# Mutations in a minibinder against bacterial ribonuclease P protein

The target was the protein component of bacterial ribonuclease P.

Target sequence: MLHTTALTLNKEFKRAYYRGRNTATPLVVVYAVKNRMGCNRLGLTASRKIGKAVQRNRARRIMKEAYRLLEGEFPVGWDFVLVARTRTVHASTNDLIRALRQANRRLFQKS

Starting binder sequence: SMEDIYQIIADVQAAIEEGRVKGLAKRAANLLIKWFEKNGYSKKDVKRAKKILKVFVKNFNKLVGAGASAEAKKKEFKKALRKVLKDDD

Co-folded model of the target and the binder:
């Protein structure tokens, strides 16, 4: 990771959910909220709806890897939360990279 | 758990963005109420949440009928969430 640390506190996740922008792709829901830091923070959500612990850990791992590979394309000074969907477990990292690029365009480009 | 309710929120917001909005508000309200009941909230808190979510369903369906933007529908949902999840975890 170039300039991203982990979101760990429940209040940090809530702020992204309640105050942030969001967009959904078939593979991932992305929340983004501005922070006052010179860096990014990343949270990963995979609930029991996704599957068992192994499947949830896989979903978190491939979402984190896809974010890591795209980190330089996201704006700096933002907290991100990535929420797995049922399809996430079966996705490749490349599929998630494409989904995150689409999410980035939707969240940060003018429409 | 908190992760379960965050999944409900994300699923609803995904449905809004994907245009799957018919009956969505009622389904979302029912899922949220069930989550409250399973997570140890008092009967008083559940009754309060039901009142708030009843208003949410009415307002959301009005937005659907008016052809409101996904942004407007998400805003209405976030407003309801802040009222019912005004929390002290």
């Amino acid at each position: 990771m170039l300039h991203t640390t982990a979101l760990t506190l429940n209040k940090e996740f809530k702020r992204a959910y309640y105050r942030g922008r969001n967009t959904a792709t078939p593979l991932v829901v992305v929340y983004a909220v501005k922070n006052r830091m010179g860096c990014n923070r990343l949270g990963l959500t995979a609930s029991r709806k996704i599957g068992k612990a192994v499947q949830r850990n896989r979903a978190r791992r491939i979402m984190k890897e896809a974010y890591r590979l795209l980190e330089g394309e996201f704006p700096v000074g933002w907290d991100f939360v990535l929420v797995a969907r049922t399809r996430t477990v079966h996705a490749s990292t490349n599929d998630l990279i494409r989904a995150l690029r689409q999410a980035n365009r939707r969240l940060f480009q003018k429409s | 758990s908190m992760e379960d309710i965050y999944q409900i929120i994300a699923d609803v917001q995904a449905a809004i963005e994907e245009g799957r909005v018919k009956g969505l508000a009622k389904r979302a309200a029912n899922l949220l109420i069930k989550w409250f009941e399973k997570n140890g909230y008092s009967k008083k808190d559940v009754k309060r949440a039901k009142k708030i979510l009843k208003v949410f369903v009415k307002n959301f369906n009005k937005l659907v009928g008016a052809g409101a933007s996904a942004e407007a529908k998400k805003k209405e949902f976030k407003k309801a969430l802040r009222k019912v999840l005004k929390d002290d975890d």

All structures and effects described here were predicted by computation and judged at the binding interface, not measured.

## Tyr6Val + Ala14Trp

The first mutant changed two residues in binder helix 1. Tyr6 had hydrogen-bonded to the target's Asn10 and rested against its Phe13, Lys14 and Tyr17, while Ala14 had only grazed target Ala24, Val29 and Arg85.

The pair was predicted to bind far more weakly, so the starting design remained the incumbent, the best design so far. The mutant could not be placed reliably on the target, leaving no contacts to interpret. Valine may have been too small to replace the ring, or tryptophan too large for its space, but the two effects could not be separated.

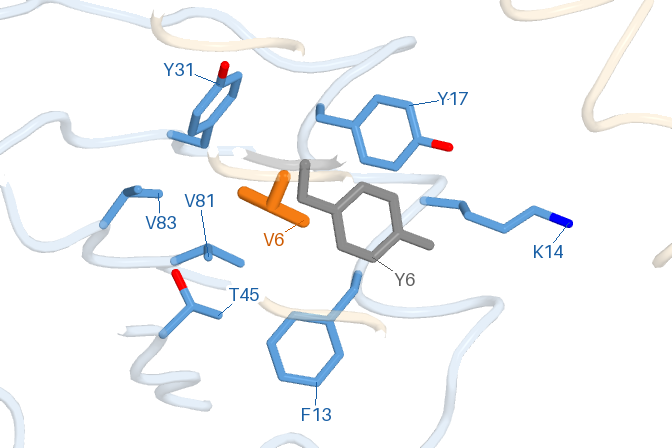
Tyr6Val, with the old side chain in gray, the new one in orange and target residues, including Phe13, Lys14 and Tyr17, in blue. Only one of the repeated predictions is pictured each time, with dashes for its possible hydrogen bonds; a bond that most other predictions lack is treated as absent in the text.

## Lys78Gln

Lys78, in binder helix 4, had made a hydrogen bond to the backbone of target Gly20. Replacing it with glutamine was expected to enhance affinity greatly, and this mutant became the incumbent.

Gln78 kept that bond, added one to the backbone of target Tyr17 and lay against target Tyr18. Elsewhere, binder Ile9 met target Tyr17, and binder Arg82 reached the target's Tyr18 backbone and Arg19, although binder Ala10 lost touch with target Tyr31. A neutral amide can both donate and accept hydrogen bonds, which probably suited this exposed backbone better than lysine's charged tip.

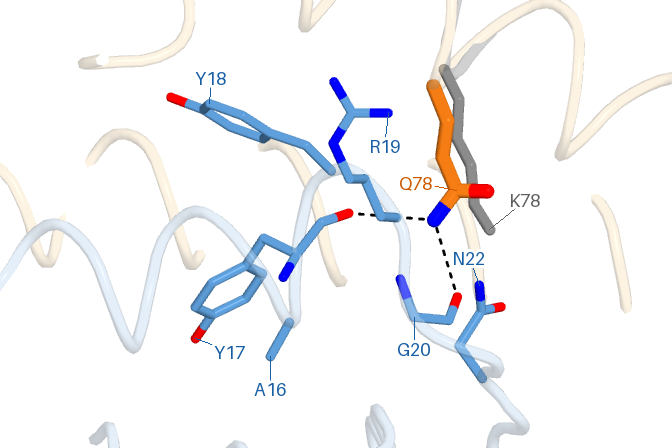
Lys78Gln beside target Tyr17, Tyr18, Arg19 and Gly20.

## Phe36Met + Leu85Glu

Phe36, in binder helix 2, had no lasting contact with the target, whereas Leu85, in helix 4, had leaned on target Tyr18. The double mutant was predicted to bind more tightly, and both mutations were carried forward.

Glu85 still touched Tyr18 and now also lay against target Lys14, forming a salt bridge with it. Met36 made no steady contact. Glutamate's methylene groups can preserve packing while its carboxylate pairs with a charge, a plausible source of the gain, though neither mutation was tried alone.

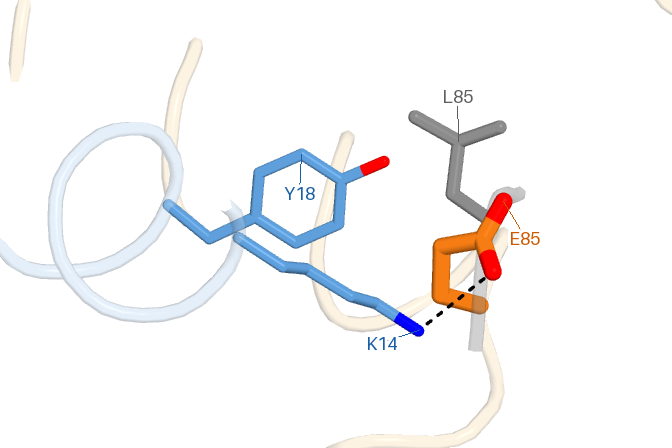
Leu85Glu with target Lys14 and Tyr18.

## Glu17Val

From binder helix 1, Glu17 had hydrogen-bonded to the target's Thr23 and Ala24 backbone and formed a salt bridge with its Arg106. Valine here was predicted to be strongly deleterious and was not kept.

Val17 merely rested against Ala24. A short hydrocarbon side chain offers neither hydrogen bonds nor charge, so the loss of that polar network probably accounted for the drop.

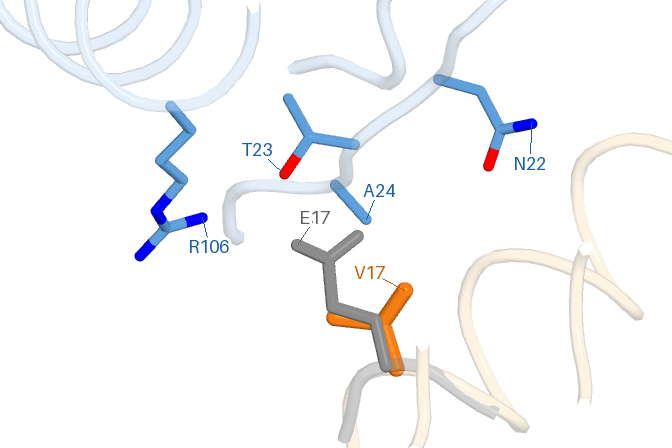
Glu17Val near target Thr23, Ala24 and Arg106.

## Met2Thr

Met2, at the start of binder helix 1, had lain against target Asn10. The change to threonine was predicted to be neutral, and the incumbent stayed.

Thr2 only brushed Asn10, which suggested that methionine's contact had contributed little.

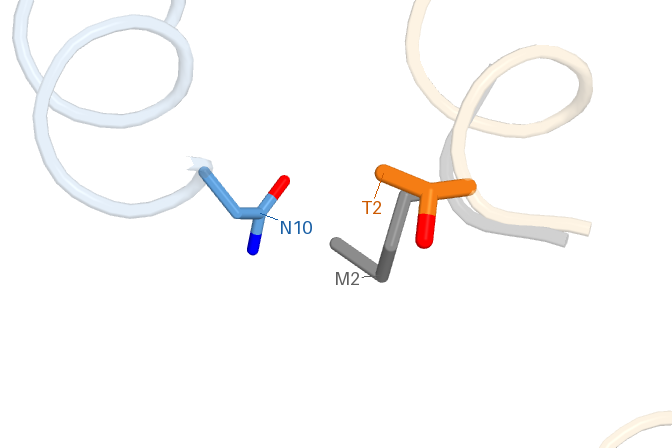
Met2Thr next to target Asn10.

## Gln7Glu

In binder helix 1, Gln7 had hydrogen-bonded to target Ser47 and touched both that residue and target Lys49. Glutamate was expected to leave affinity about the same, and it was not adopted.

Glu7 preserved the Ser47 bond but formed no salt bridge with Lys49 and no longer touched it. The two similarly shaped side chains apparently served Ser47 equally well. Placing an acid near a lysine did not guarantee that they would pair.

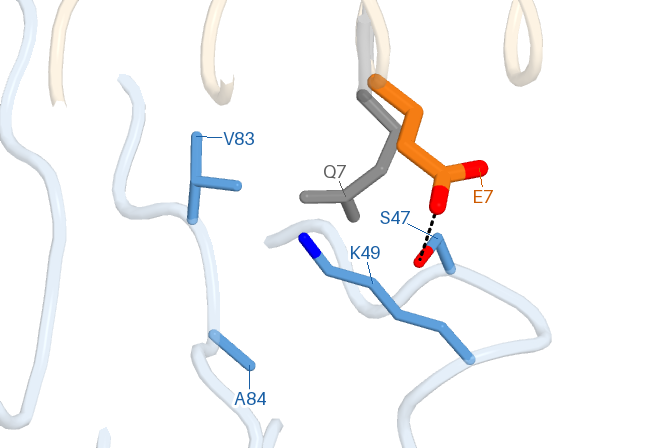
Gln7Glu with target Ser47, Lys49, Val83 and Ala84.

## Glu85Asp

This mutation shortened the binder's Glu85, which had contacted target Tyr18 and Lys14 and paired with the lysine's charge. The mutant was predicted to bind about as tightly as the incumbent, so glutamate stayed.

Asp85 retained both the packing and the salt bridge. The long, flexible lysine could presumably accommodate either length of acid.

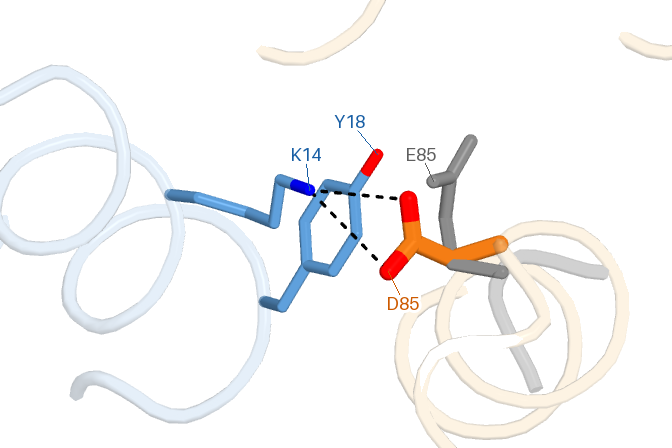
Glu85Asp alongside target Lys14 and Tyr18.

## Ala14Lys

The binder's Ala14, which had sat just within reach of target Ala24, Val29 and Arg85, was now changed alone. Lysine was expected to reduce affinity sharply, and alanine was retained.

Lys14 pressed against target Ala24 and Arg85, bringing its positive charge close to the arginine's, while binder Ala10 lost contact with target Val83. Repulsion and crowding may both have contributed. Limited room would also fit the earlier tryptophan mutant, although that one carried a second mutation.

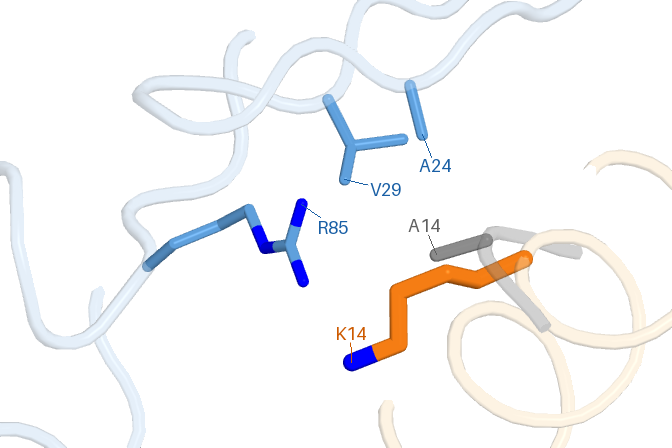
Ala14Lys among target Ala24, Val29 and Arg85.

## Tyr6Phe

Phenylalanine removed only the hydroxyl from binder Tyr6, which had bonded to target Asn10 while its ring lay against target Phe13, Lys14 and Tyr17. The predicted effect was neutral, leaving the incumbent in place.

Phe6 gave up the hydrogen bond but kept the ring contacts. The aromatic surface therefore seemed to matter more than the hydroxyl, consistent with the poor showing of the double mutant that had valine here.

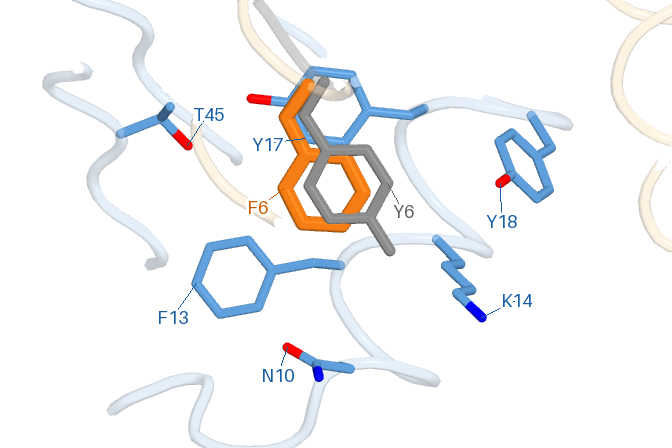
Tyr6Phe with target Asn10, Phe13, Lys14 and Tyr17.

## Arg82Tyr

Arg82, in binder helix 4, had hydrogen-bonded to the backbone of target Tyr18 and lain against Tyr18 and target Arg19, despite sharing the latter's charge. With tyrosine, the binder was predicted to bind much more weakly, and the mutation was dropped.

Tyr82 found no stable contact, and the salt bridge from binder Asp87 to target Arg19 also disappeared. Arginine's flexible reach and backbone bond apparently outweighed the cost of the neighboring positive charge.

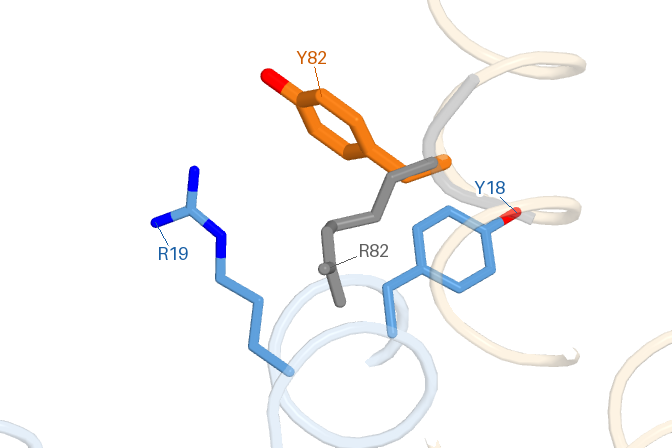
Arg82Tyr beside target Tyr18 and Arg19.

## Met2Asp

Binder Met2, whose partner had been target Asn10, was next exchanged for aspartate. No appreciable change in affinity was expected, and methionine remained.

Asp2 formed a hydrogen bond to Asn10 in place of the packing. Such a bond may gain little where water competes for the same groups. Together with the threonine result, this suggested a tolerant position.

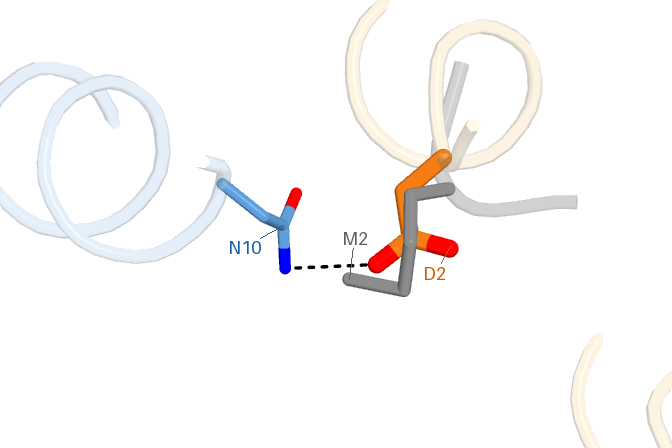
Met2Asp near target Asn10.

## Glu17Asp + Leu81Glu

Binder Glu17 had linked the target's Thr23, Ala24 and Arg106, and Leu81, in binder helix 4, had touched target Tyr18. Changing both was predicted to be highly deleterious, so the incumbent stood.

Asp17 held the Ala24 backbone bond but lost Thr23 and Arg106, while Glu81 still touched Tyr18. Packing along binder helix 1 also thinned, including that of Tyr6 against target Phe13. Aspartate was probably too short to span the site, echoing the contacts lost with valine, but a cost from the new charge at position 81 could not be excluded.

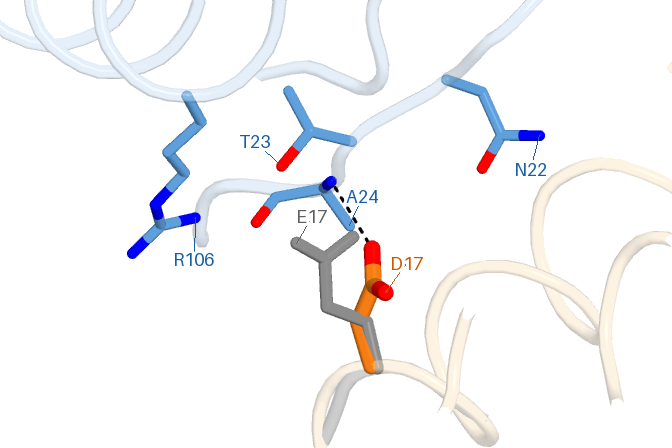
Glu17Asp with target Thr23, Ala24 and Arg106.

## Gln78Arg

The binder's Gln78 had bridged the backbones of target Tyr17 and Gly20 while resting on target Tyr18. A large reduction in affinity was expected from arginine, and glutamine was kept.

Arg78 maintained the Gly20 bond and the Tyr18 contact but lost the bond to Tyr17. The original lysine had lacked that bond too. Both long, positive side chains thus seemed a poorer match for this backbone, perhaps also because target Arg19 lay nearby.

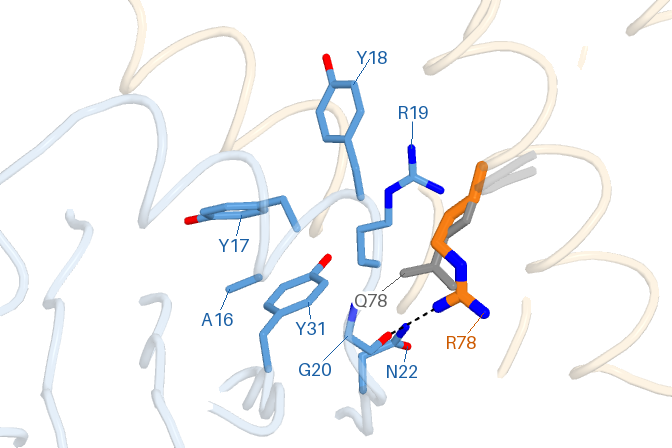
Gln78Arg beside target Tyr17, Tyr18, Arg19 and Gly20.

## Gln13His

In the incumbent, Gln13 of binder helix 1 had lain against target Asn22 and Tyr31. Histidine was predicted to be beneficial, and this mutant took over as the incumbent.

His13 kept both contacts and added a hydrogen bond to Tyr31, with no changes elsewhere. Glutamine had made such a bond in some earlier structures, so the advantage may have come from a compact, rigid ring that could pack and hold a polar atom in position at once.

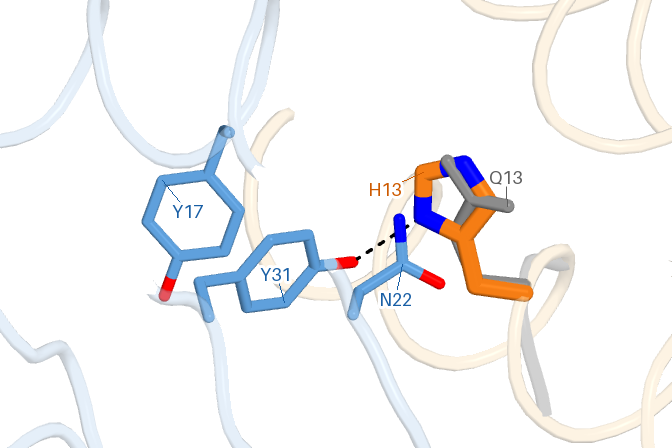
Gln13His with target Tyr17, Asn22 and Tyr31.

## His13Tyr

Tyrosine put a larger ring in place of binder His13, which had touched target Asn22 and Tyr31 and bonded to the latter. The mutant was predicted to bind far more weakly and was set aside.

Tyr13 still touched both residues, but its hydrogen bond went to the backbone of target Tyr17. Binder Gln78 lost its own bond to that backbone, and binder Ile9 lost its packing against Tyr17. The longer side chain appeared to have made its new contact at its neighbors' expense.

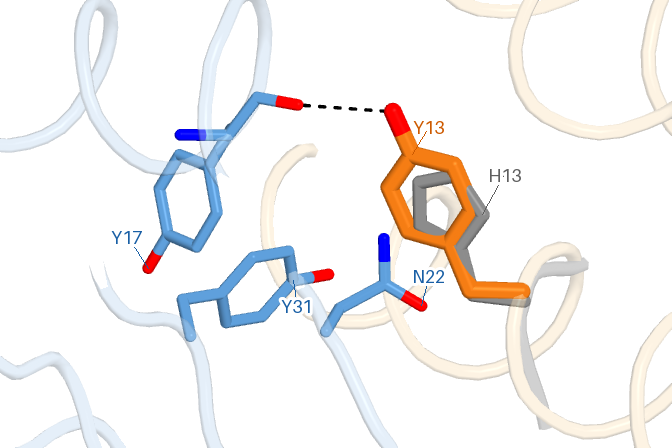
His13Tyr among target Tyr17, Asn22 and Tyr31.

## His13Asn + Phe56Trp

This mutant replaced binder His13, the partner of target Asn22 and Tyr31, together with Phe56 in binder helix 3, which had no persistent target contact. The combination was expected to reduce affinity, and neither mutation was kept.

Asn13 touched Asn22 and hydrogen-bonded to Tyr31 but no longer packed against that tyrosine. Trp56 made no steady contact. The lost packing may explain the decline, although tryptophan could also have disturbed the binder's own fold.

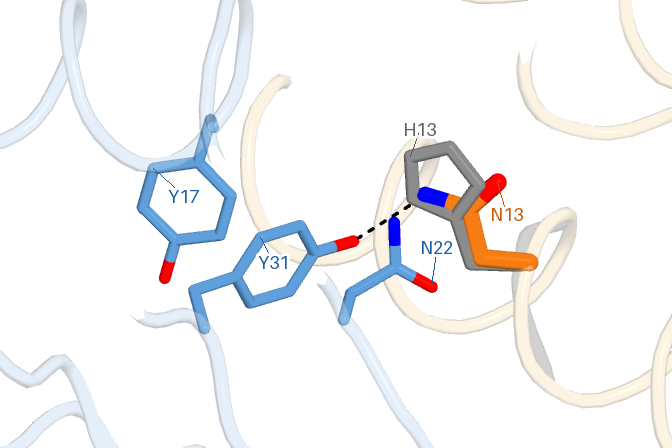
His13Asn near target Tyr17, Asn22 and Tyr31.

## Gln13His + Phe36Met + Lys78Gln + Leu85Glu

The best design overall carried these four mutations and was predicted to bind far more tightly than the starting binder, with a confidently modelled interface.

Final binder sequence: SMEDIYQIIADVHAAIEEGRVKGLAKRAANLLIKWMEKNGYSKKDVKRAKKILKVFVKNFNKLVGAGASAEAKKKEFQKALRKVEKDDD

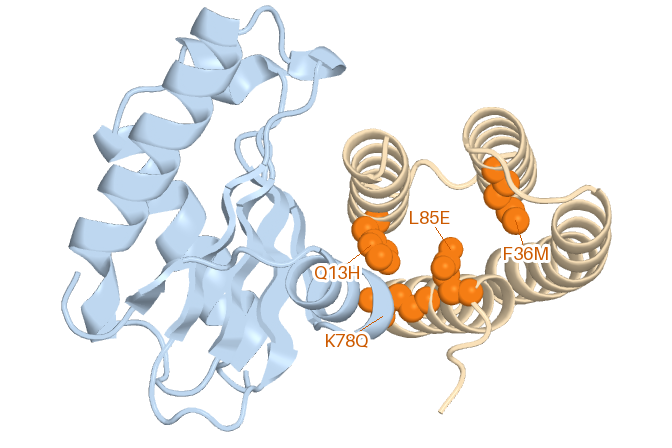
The final complex, with the target in pale blue, the binder in pale orange and the side chains that differ from the start as orange spheres.

## What the target wanted from a binder

The predictions favored an interface built on binder helices 1 and 4. In helix 1, that meant an aromatic ring at position 6 against target Phe13, Lys14 and Tyr17, and histidine at 13 to both pack against and bond to target Tyr31. Position 14 did best as a small alanine, and position 17 as a glutamate long enough to reach target Thr23 and Arg106.

In helix 4, the predictions favored glutamine at 78 and arginine at 82, which together bonded to the target backbone between Tyr17 and Gly20. Either acid at binder position 85 paired with target Lys14, though the gain over leucine was seen only alongside Phe36Met. Binder positions 2 and 7 tolerated the substitutions tried without benefiting from them.

The changes to avoid, by these predictions, were a long, positive side chain at 14 or 78, a short or nonpolar one at 17, and tyrosine at 13 or 82. Acids suited several of this target's basic residues, but charge alone was a poor guide: side-chain length and hydrogen bonds to the target's backbone appeared to matter as much.